Mutating a minibinder against the foldase PrsA

The target is the foldase protein PrsA from Eubacteriales.

Target sequence: MENKVLAVAAGNEITEKDLSAIISRYPQEQRATLQNEVQKKQLIEQLISFELMSKFGKEIGLNETQEYKEAMENISKEVITSMAINKVLADVTVTDEEVKNYYDNNKEAFSSPATVSARHILVETEEEAKNAKEEISNGSISFGDAAMKYSTCPSNQQGGNLGEFSKGMMVPEFEEAAFNAEIGKITEPVKTQFGYHLIVVDAKNEASVKSFEEVKSNVLNELLKQNQHTKYDQMLKELEGKYGVERK

Starting binder: MRKTQFELFKEFNKMSKEERVDFLKSLLESRFPGDKDNPQYKLFYKKIKEYAKNGDEDLAKELLFFLLPKPN

In silico complex, binder last:
């Protein structure tokens, strides 16, 4: 049956076509849920309620009020404004070459840097660092316990744990030692402005770069948004010149 | 719950020198609340004052890295 009457409210027919039109206004992922018979009945009751209240509102003259007329003017303005914006933006595109050039020129945006996870012990003198390293190497104390005992850095409370870090987060001397260190091997003493460090690297993560194919769709969408924004701003400048603007 | 070490470094790098000094002092106070006689507090406070005076970017990195909370 192509357009079955589902209810009559205030002398107006509510049809399957009316129900379908309301469902089509919902996000697509919700529409399957709304095909349930219980949900359909709830939507029909909403449609009935709208018909009853609409008739009542007209009967008491709300559509003749200044408030109603102003609301309708505002809605009309919103509709035509949205349609105009969509018209302006309708022909905005991004070429495949633009997407490829963006990727090739901005590869850092698609990369993850190499990182290390490390522990350290900070002491005042090189001799202190060498003595601590010897104690750890000969098994007299663990690295973590030596950090708690000797280190002047607050990280001593976590056994010298520095967490995961990338290049650029630490001074060059420390960074070079950490990133070149063999996992599990305590470095020679490393001098910084705070004194001498012993470093042990517990893990290394290699740098990686997302392929063009992985990011192509996201780059296209981002560039499209940028081109649309540019077009919108250009059109606004043209319209300001055409119609005039006075800011107070 | 907590911003990562990477996120905090990015935010710190965007700060002015005056904002960085204030941030570093707040981290130091958080590490050693009410314990200004602690040798570690005195050392880091002195280094923060050096940074405030000379604007040494390497000193700022070292200060931030060591004062940030670390995992157990």

All structures and binding effects here come from computed models of the complex, not from measurements.

The first mutant is Phe44→Trp, at a helix 3 residue resting on target Pro154 and Phe194. It is expected to leave affinity intact. The indole also reaches target Leu122 and Cys153 and hydrogen-bonds to the Thr152 backbone, so there seems to be room for a larger ring but no net reward. The starting binder remains the baseline.

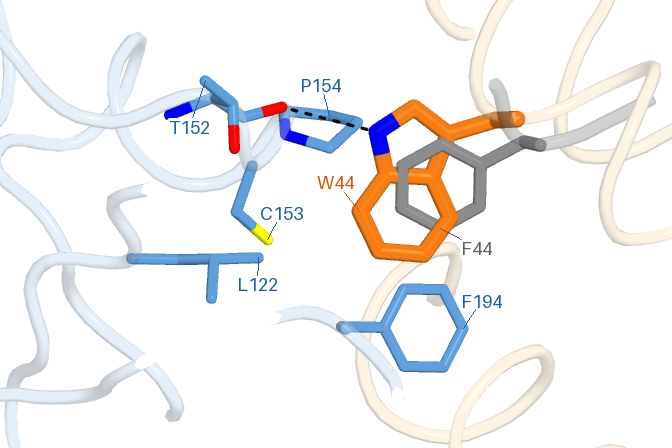
Phe44→Trp near target Thr152, Pro154 and Phe194, with the old side chain gray, the new one orange and target residues blue. The close-ups each come from a single predicted structure, whose polar contacts are dashed; only those that persist from model to model count as bonds in the text.

Lys70→Tyr alters a tail residue lying against target Leu162. The predicted grip loosens. Tyrosine keeps that contact, but binder Gln5 and Phe6 lose touch with target Glu164, so the cost may be a disturbed helix 1.

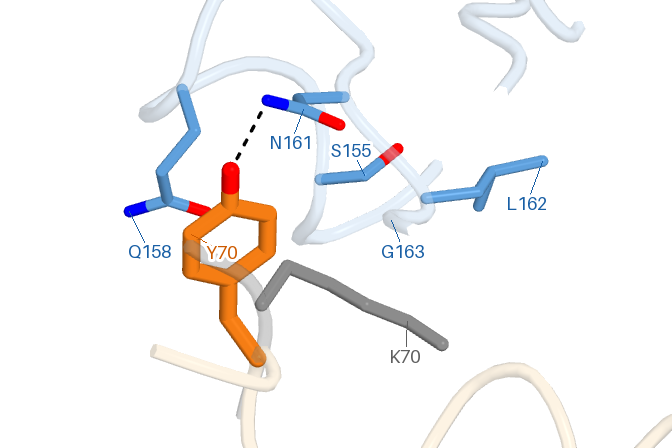
Lys70→Tyr near target Asn161, Leu162 and Gly163.

In helix 3, Gln40 touches target Thr152. Once Gln40→Ile is introduced, the design becomes a tighter binder in the model. Isoleucine extends the contact to target Cys153 and Pro154, a largely nonpolar patch that probably suits a branched hydrocarbon better than an amide. This becomes the baseline.

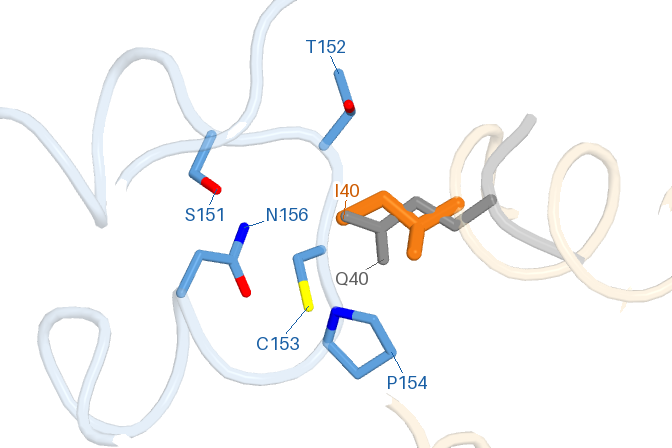
Gln40→Ile beside target Thr152, Cys153 and Pro154.

Next is Asp56→Ser/Leu59→Ile/Phe66→Tyr. Asp56 hydrogen-bonds to target Gln193, Leu59 leans on target Gln193 and Phe194, and Phe66 sits among target His120, Cys153, Leu162, Met170, Phe194 and His197. Predicted affinity shows no real departure from the baseline, which stays. Ser56 loses its hydrogen bond, Ile59 packs as before, and Tyr66 trades target Leu162 for a hydrogen bond to His197, so gains and losses may cancel.

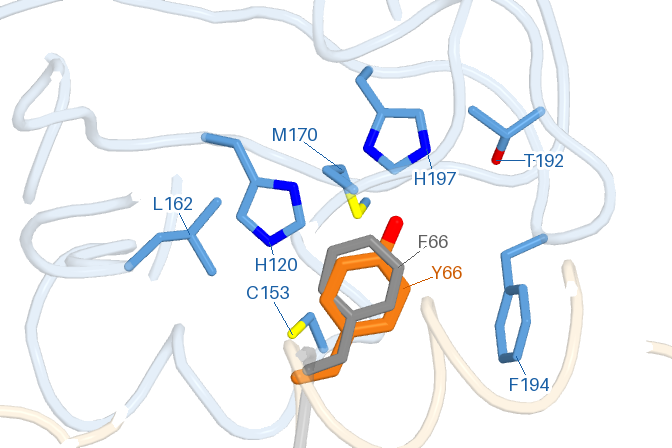
Phe66→Tyr among target His120, Met170, Phe194 and His197.

In Phe32→Tyr/Leu43→Lys/Glu62→Met, the old phenylalanine touches target Pro154, the leucine grazes Thr152, and the glutamate lies on Met170, Val171 and Phe194. Judged against the baseline, the set confers improved predicted binding and is carried forward. Lys43 forms a salt bridge with target Glu124 and hydrogen-bonds to Thr152 and the Phe194 backbone. Met62 covers target Val171, Thr192 and Phe194, Tyr32 stays on the proline, and binder Arg31 gains hydrogen bonding to target Gln157. A long, positive side chain reaching an acidic partner is a plausible explanation, though no mutation is isolated.

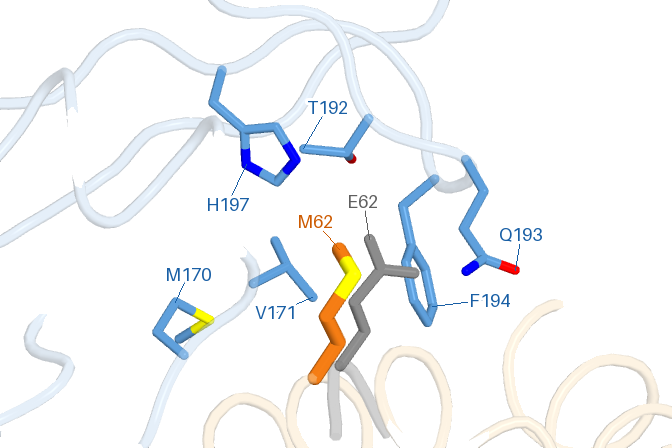
Glu62→Met near target Val171, Thr192 and Phe194.

Phe6→Met replaces a helix 1 ring that spans target Thr115, Glu164, Phe165 and Met169. Affinity is expected to stay about the same, and the baseline stands. Methionine only brushes target Pro113, Ser166 and Met169, suggesting that the ring's packing contributes little.

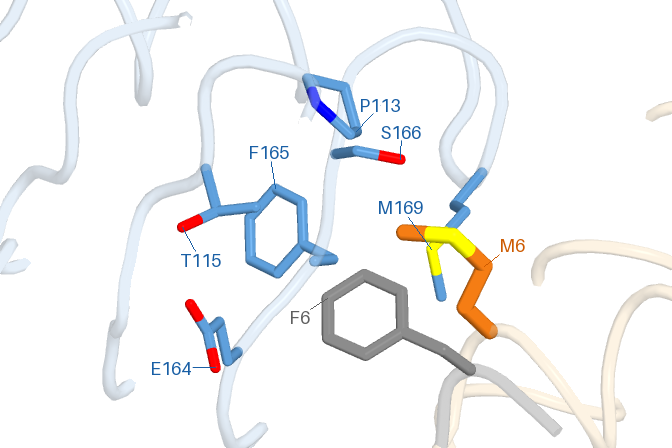
Phe6→Met near target Thr115, Glu164 and Met169.

Phe44→Leu/Lys61→Trp/Met62→Ile changes the ring on target Cys153, Pro154 and Phe194, the lysine bonded to the target Gly168 backbone, and the methionine on target Val171, Thr192 and Phe194. The predicted grip is greatly loosened. The model cannot place this binder reliably, so there are no new contacts to explain the result or single out a mutation.

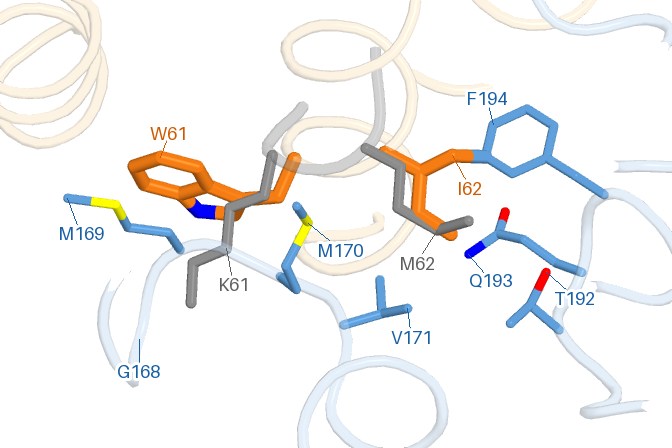
Met62→Ile and Lys61→Trp with target Gly168, Val171 and Phe194.

Binder Pro71 only skims target Asn161. With Pro71→Asn, predicted binding is neither tighter nor weaker. Asparagine is equally peripheral, which probably explains the indifference, and proline is kept.

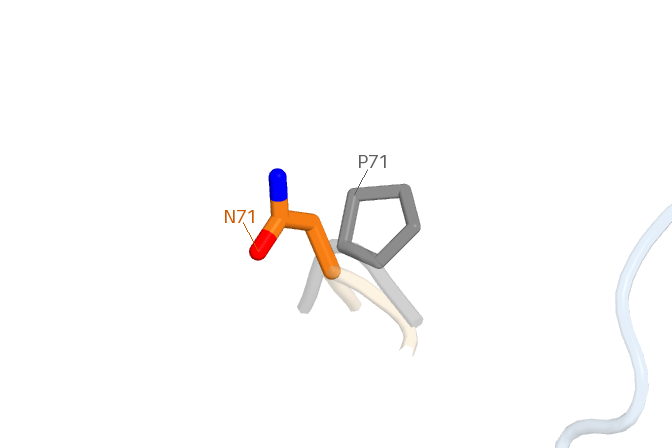
Pro71→Asn, with no target residue close enough to draw.

Tyr32→Phe/Met62→Glu/Phe66→Tyr restores the starting residues facing target Pro154 and Val171, and adds a hydroxyl to the ring against target His197. The affinity prediction is level with the baseline, which is retained. Phe32 keeps the proline contact, Glu62 hydrogen-bonds to target Thr192, and Tyr66 to target His197. Because Lys43 remains, it may account for much of the earlier gain, although Tyr66 could be compensating for the reversions.

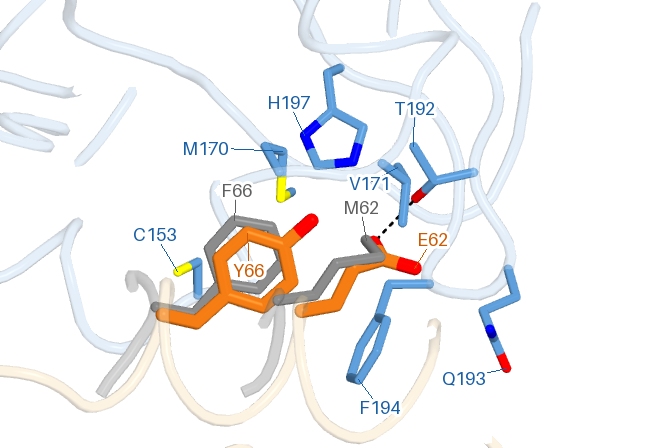
Phe66→Tyr and Met62→Glu near target Met170, Thr192 and His197.

Phe9→Ile/Phe65→Asn/Phe66→Tyr alters three rings: Phe9 on target Met169, Phe65 on target Phe165, Met169 and Met170, and Phe66 between the target histidines. Relative to the baseline, it confers diminished binding in the model. Ile9 and Tyr66 keep their partners, while Asn65 hydrogen-bonds to the target Met169 backbone but loses packing on Phe165 and Met169. A small polar residue on this greasy patch is the likeliest cause.

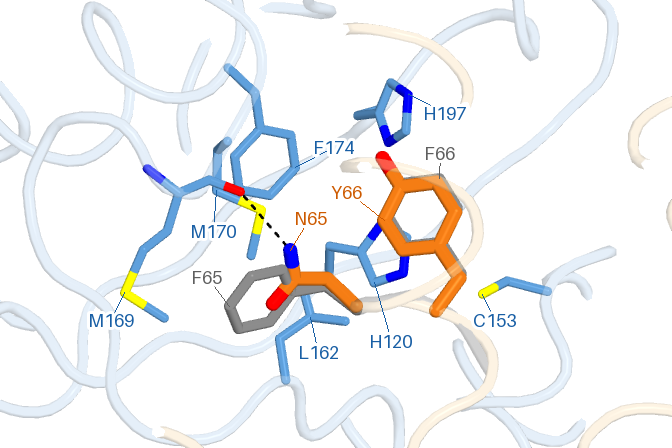
Phe66→Tyr and Phe65→Asn near target Met169, Met170 and His197.

In Phe6→Lys/Arg31→Leu/Asn72→Gln, the old ring lies on the patch around target Glu164, the arginine hydrogen-bonds to target Gln157, Gln158 and the Pro154 backbone, and the asparagine has no lasting partner. The mutations are expected to leave affinity intact and are not kept. Lys6 makes no stable contact, Leu31 merely rests on target Pro154, and Gln72 grazes target Gln158. Binder Gln5 also loses its hydrogen bonds. Perhaps these polar contacts are worth little because water can replace them.

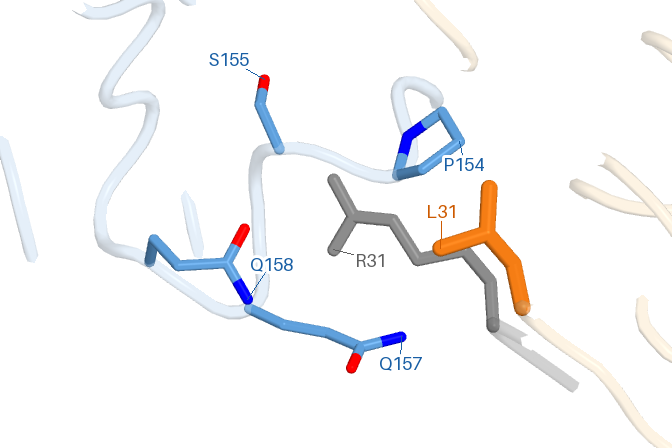
Arg31→Leu near target Pro154, Gln157 and Gln158.

Gln5→Phe/Ile40→Gln/Met62→Asp replaces a glutamine bonded to the backbone of target Leu162 and Glu164, the isoleucine spanning target Thr152 to Pro154, and the methionine on target Val171, Thr192 and Phe194. The modelled grip becomes far looser. Phe5 exchanges the backbone bonds for contact with target Met169, Gln40 retreats to target Thr152, and Asp62 bonds to target Gln193 while placing a charge against Val171 and Phe194. Undoing the isoleucine gain probably contributes, and the short carboxylate may add a desolvation cost.

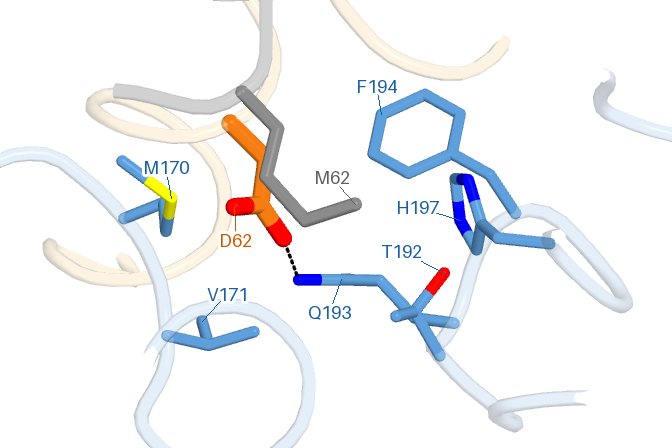
Met62→Asp near target Val171, Gln193 and Phe194.

Binder Phe44, Leu59 and Met62 all press on target Phe194. Once Phe44→Tyr/Leu59→Lys/Met62→Glu is introduced, the design is predicted to be a much weaker binder. Lys59 leaves that ring, and Tyr44 and Ile40 both lose target Cys153. Glu62, here bonded to target Gln193, is tolerated in other backgrounds, so added polarity at 44 or 59 looks the more likely problem.

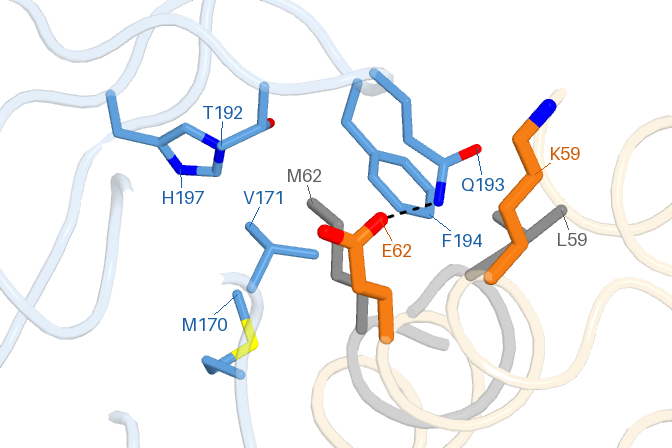
Met62→Glu and Leu59→Lys near target Gln193 and Phe194.

Phe6→Met/Asn13→Met/Phe65→Met replaces two rings that share target Phe165 and Met169, plus an asparagine with no consistent contact. Predicted affinity improves, making this the new baseline. Met6 touches target Thr115 and Met169, Met13 stays off the interface, and Met65 keeps the old ring's partners. Binder Met62 leaves target Thr192 and gains Met170 and Phe174. Since Phe6→Met alone is neutral, a flexible Met65 may be letting helix 4 settle, but an indirect effect of Met13 or a joint effect is possible.

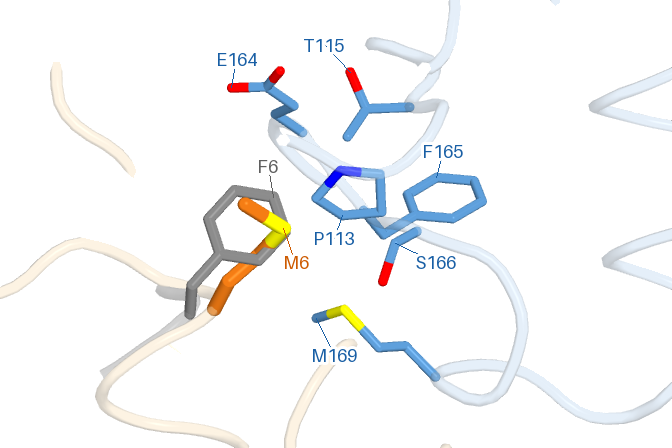
Phe6→Met beside target Thr115, Phe165 and Met169.

Met6→Leu varies the residue now on target Thr115 and Met169. Against the baseline, it confers no appreciable change in predicted binding, so methionine stays. Leucine touches target Glu164 and Met169, again suggesting a permissive position.

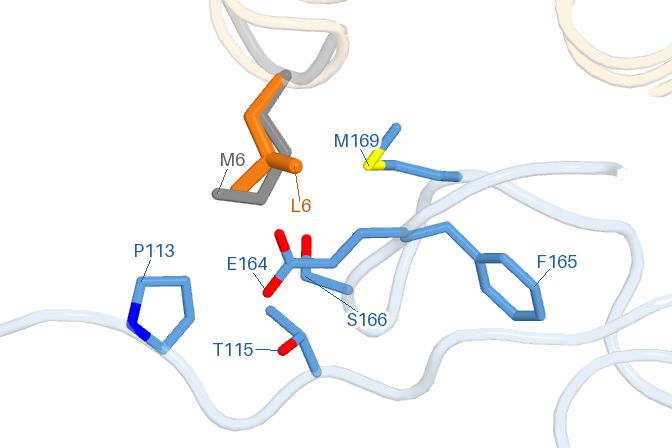
Met6→Leu near target Thr115, Glu164 and Met169.

Leu63→Val/Phe66→Ile/Pro71→His changes a leucine on target Phe194, the ring among target His120, Cys153, Leu162, Phe194 and His197, and the proline near target Asn161. Affinity is expected to hold steady, leaving the baseline in place. Val63 keeps its partner, Ile66 touches only target Cys153 and Pro154, and His71 finds nothing lasting. New contacts elsewhere, including binder Phe44 on target Leu122, may offset the missing ring.

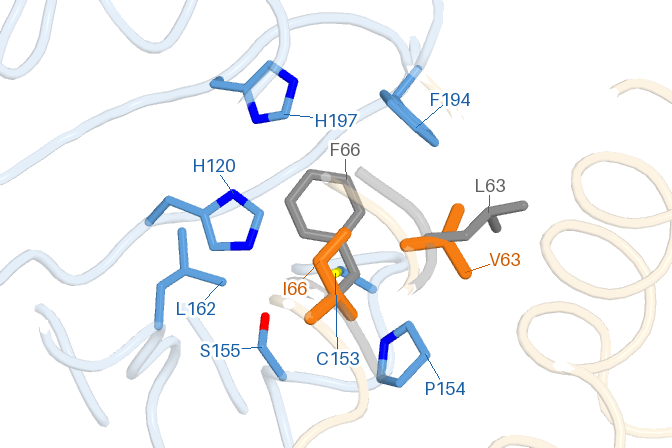
Phe66→Ile and Leu63→Val near target Cys153, Pro154 and Phe194.

Leu63→Ile alters that same leucine on target Phe194. The predicted grip is kept as it was, and the mutation is not adopted. Isoleucine makes the same contact, so the exact aliphatic shape seems unimportant.

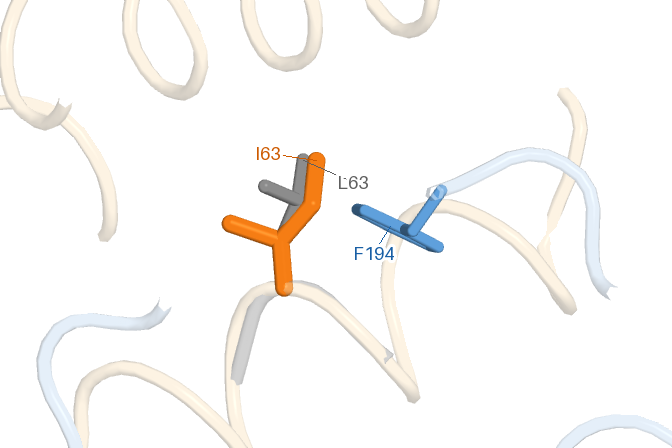
Leu63→Ile beside target Phe194.

The best design overall carries Phe6→Met/Asn13→Met/Phe32→Tyr/Gln40→Ile/Leu43→Lys/Glu62→Met/Phe65→Met. It is predicted to bind far better than the start, with a confidently modelled interface.

Final binder: MRKTQMELFKEFMKMSKEERVDFLKSLLESRYPGDKDNPIYKKFYKKIKEYAKNGDEDLAKMLLMFLLPKPN

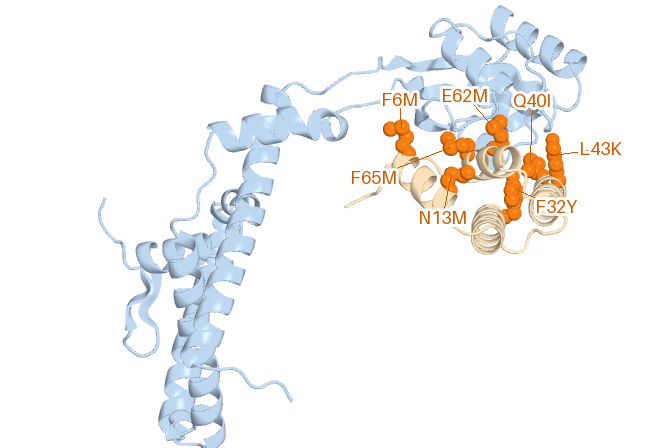
The final complex, with the target pale blue, the binder pale orange and the mutated side chains as orange spheres.

The predictions favor a nonpolar face on binder helices 3 and 4 that covers target Cys153, Pro154, Met170 and Phe194. Isoleucine at binder position 40 is the one gain shown in isolation. Around it, they favor phenylalanine or tryptophan at 44, aliphatic residues at 59 and 63, and, less certainly, methionines at 62 and 65 and a lysine at 43 to pair with target Glu124. Binder positions 6 and 71 are forgiving, and 66 accepts tyrosine or isoleucine in some combinations.

They disfavor tyrosine at binder position 70. On evidence from combined mutations only, they also argue against lysine at 59, aspartate at 62, asparagine at 65, and shrinking Phe44 while reshaping positions 61 and 62.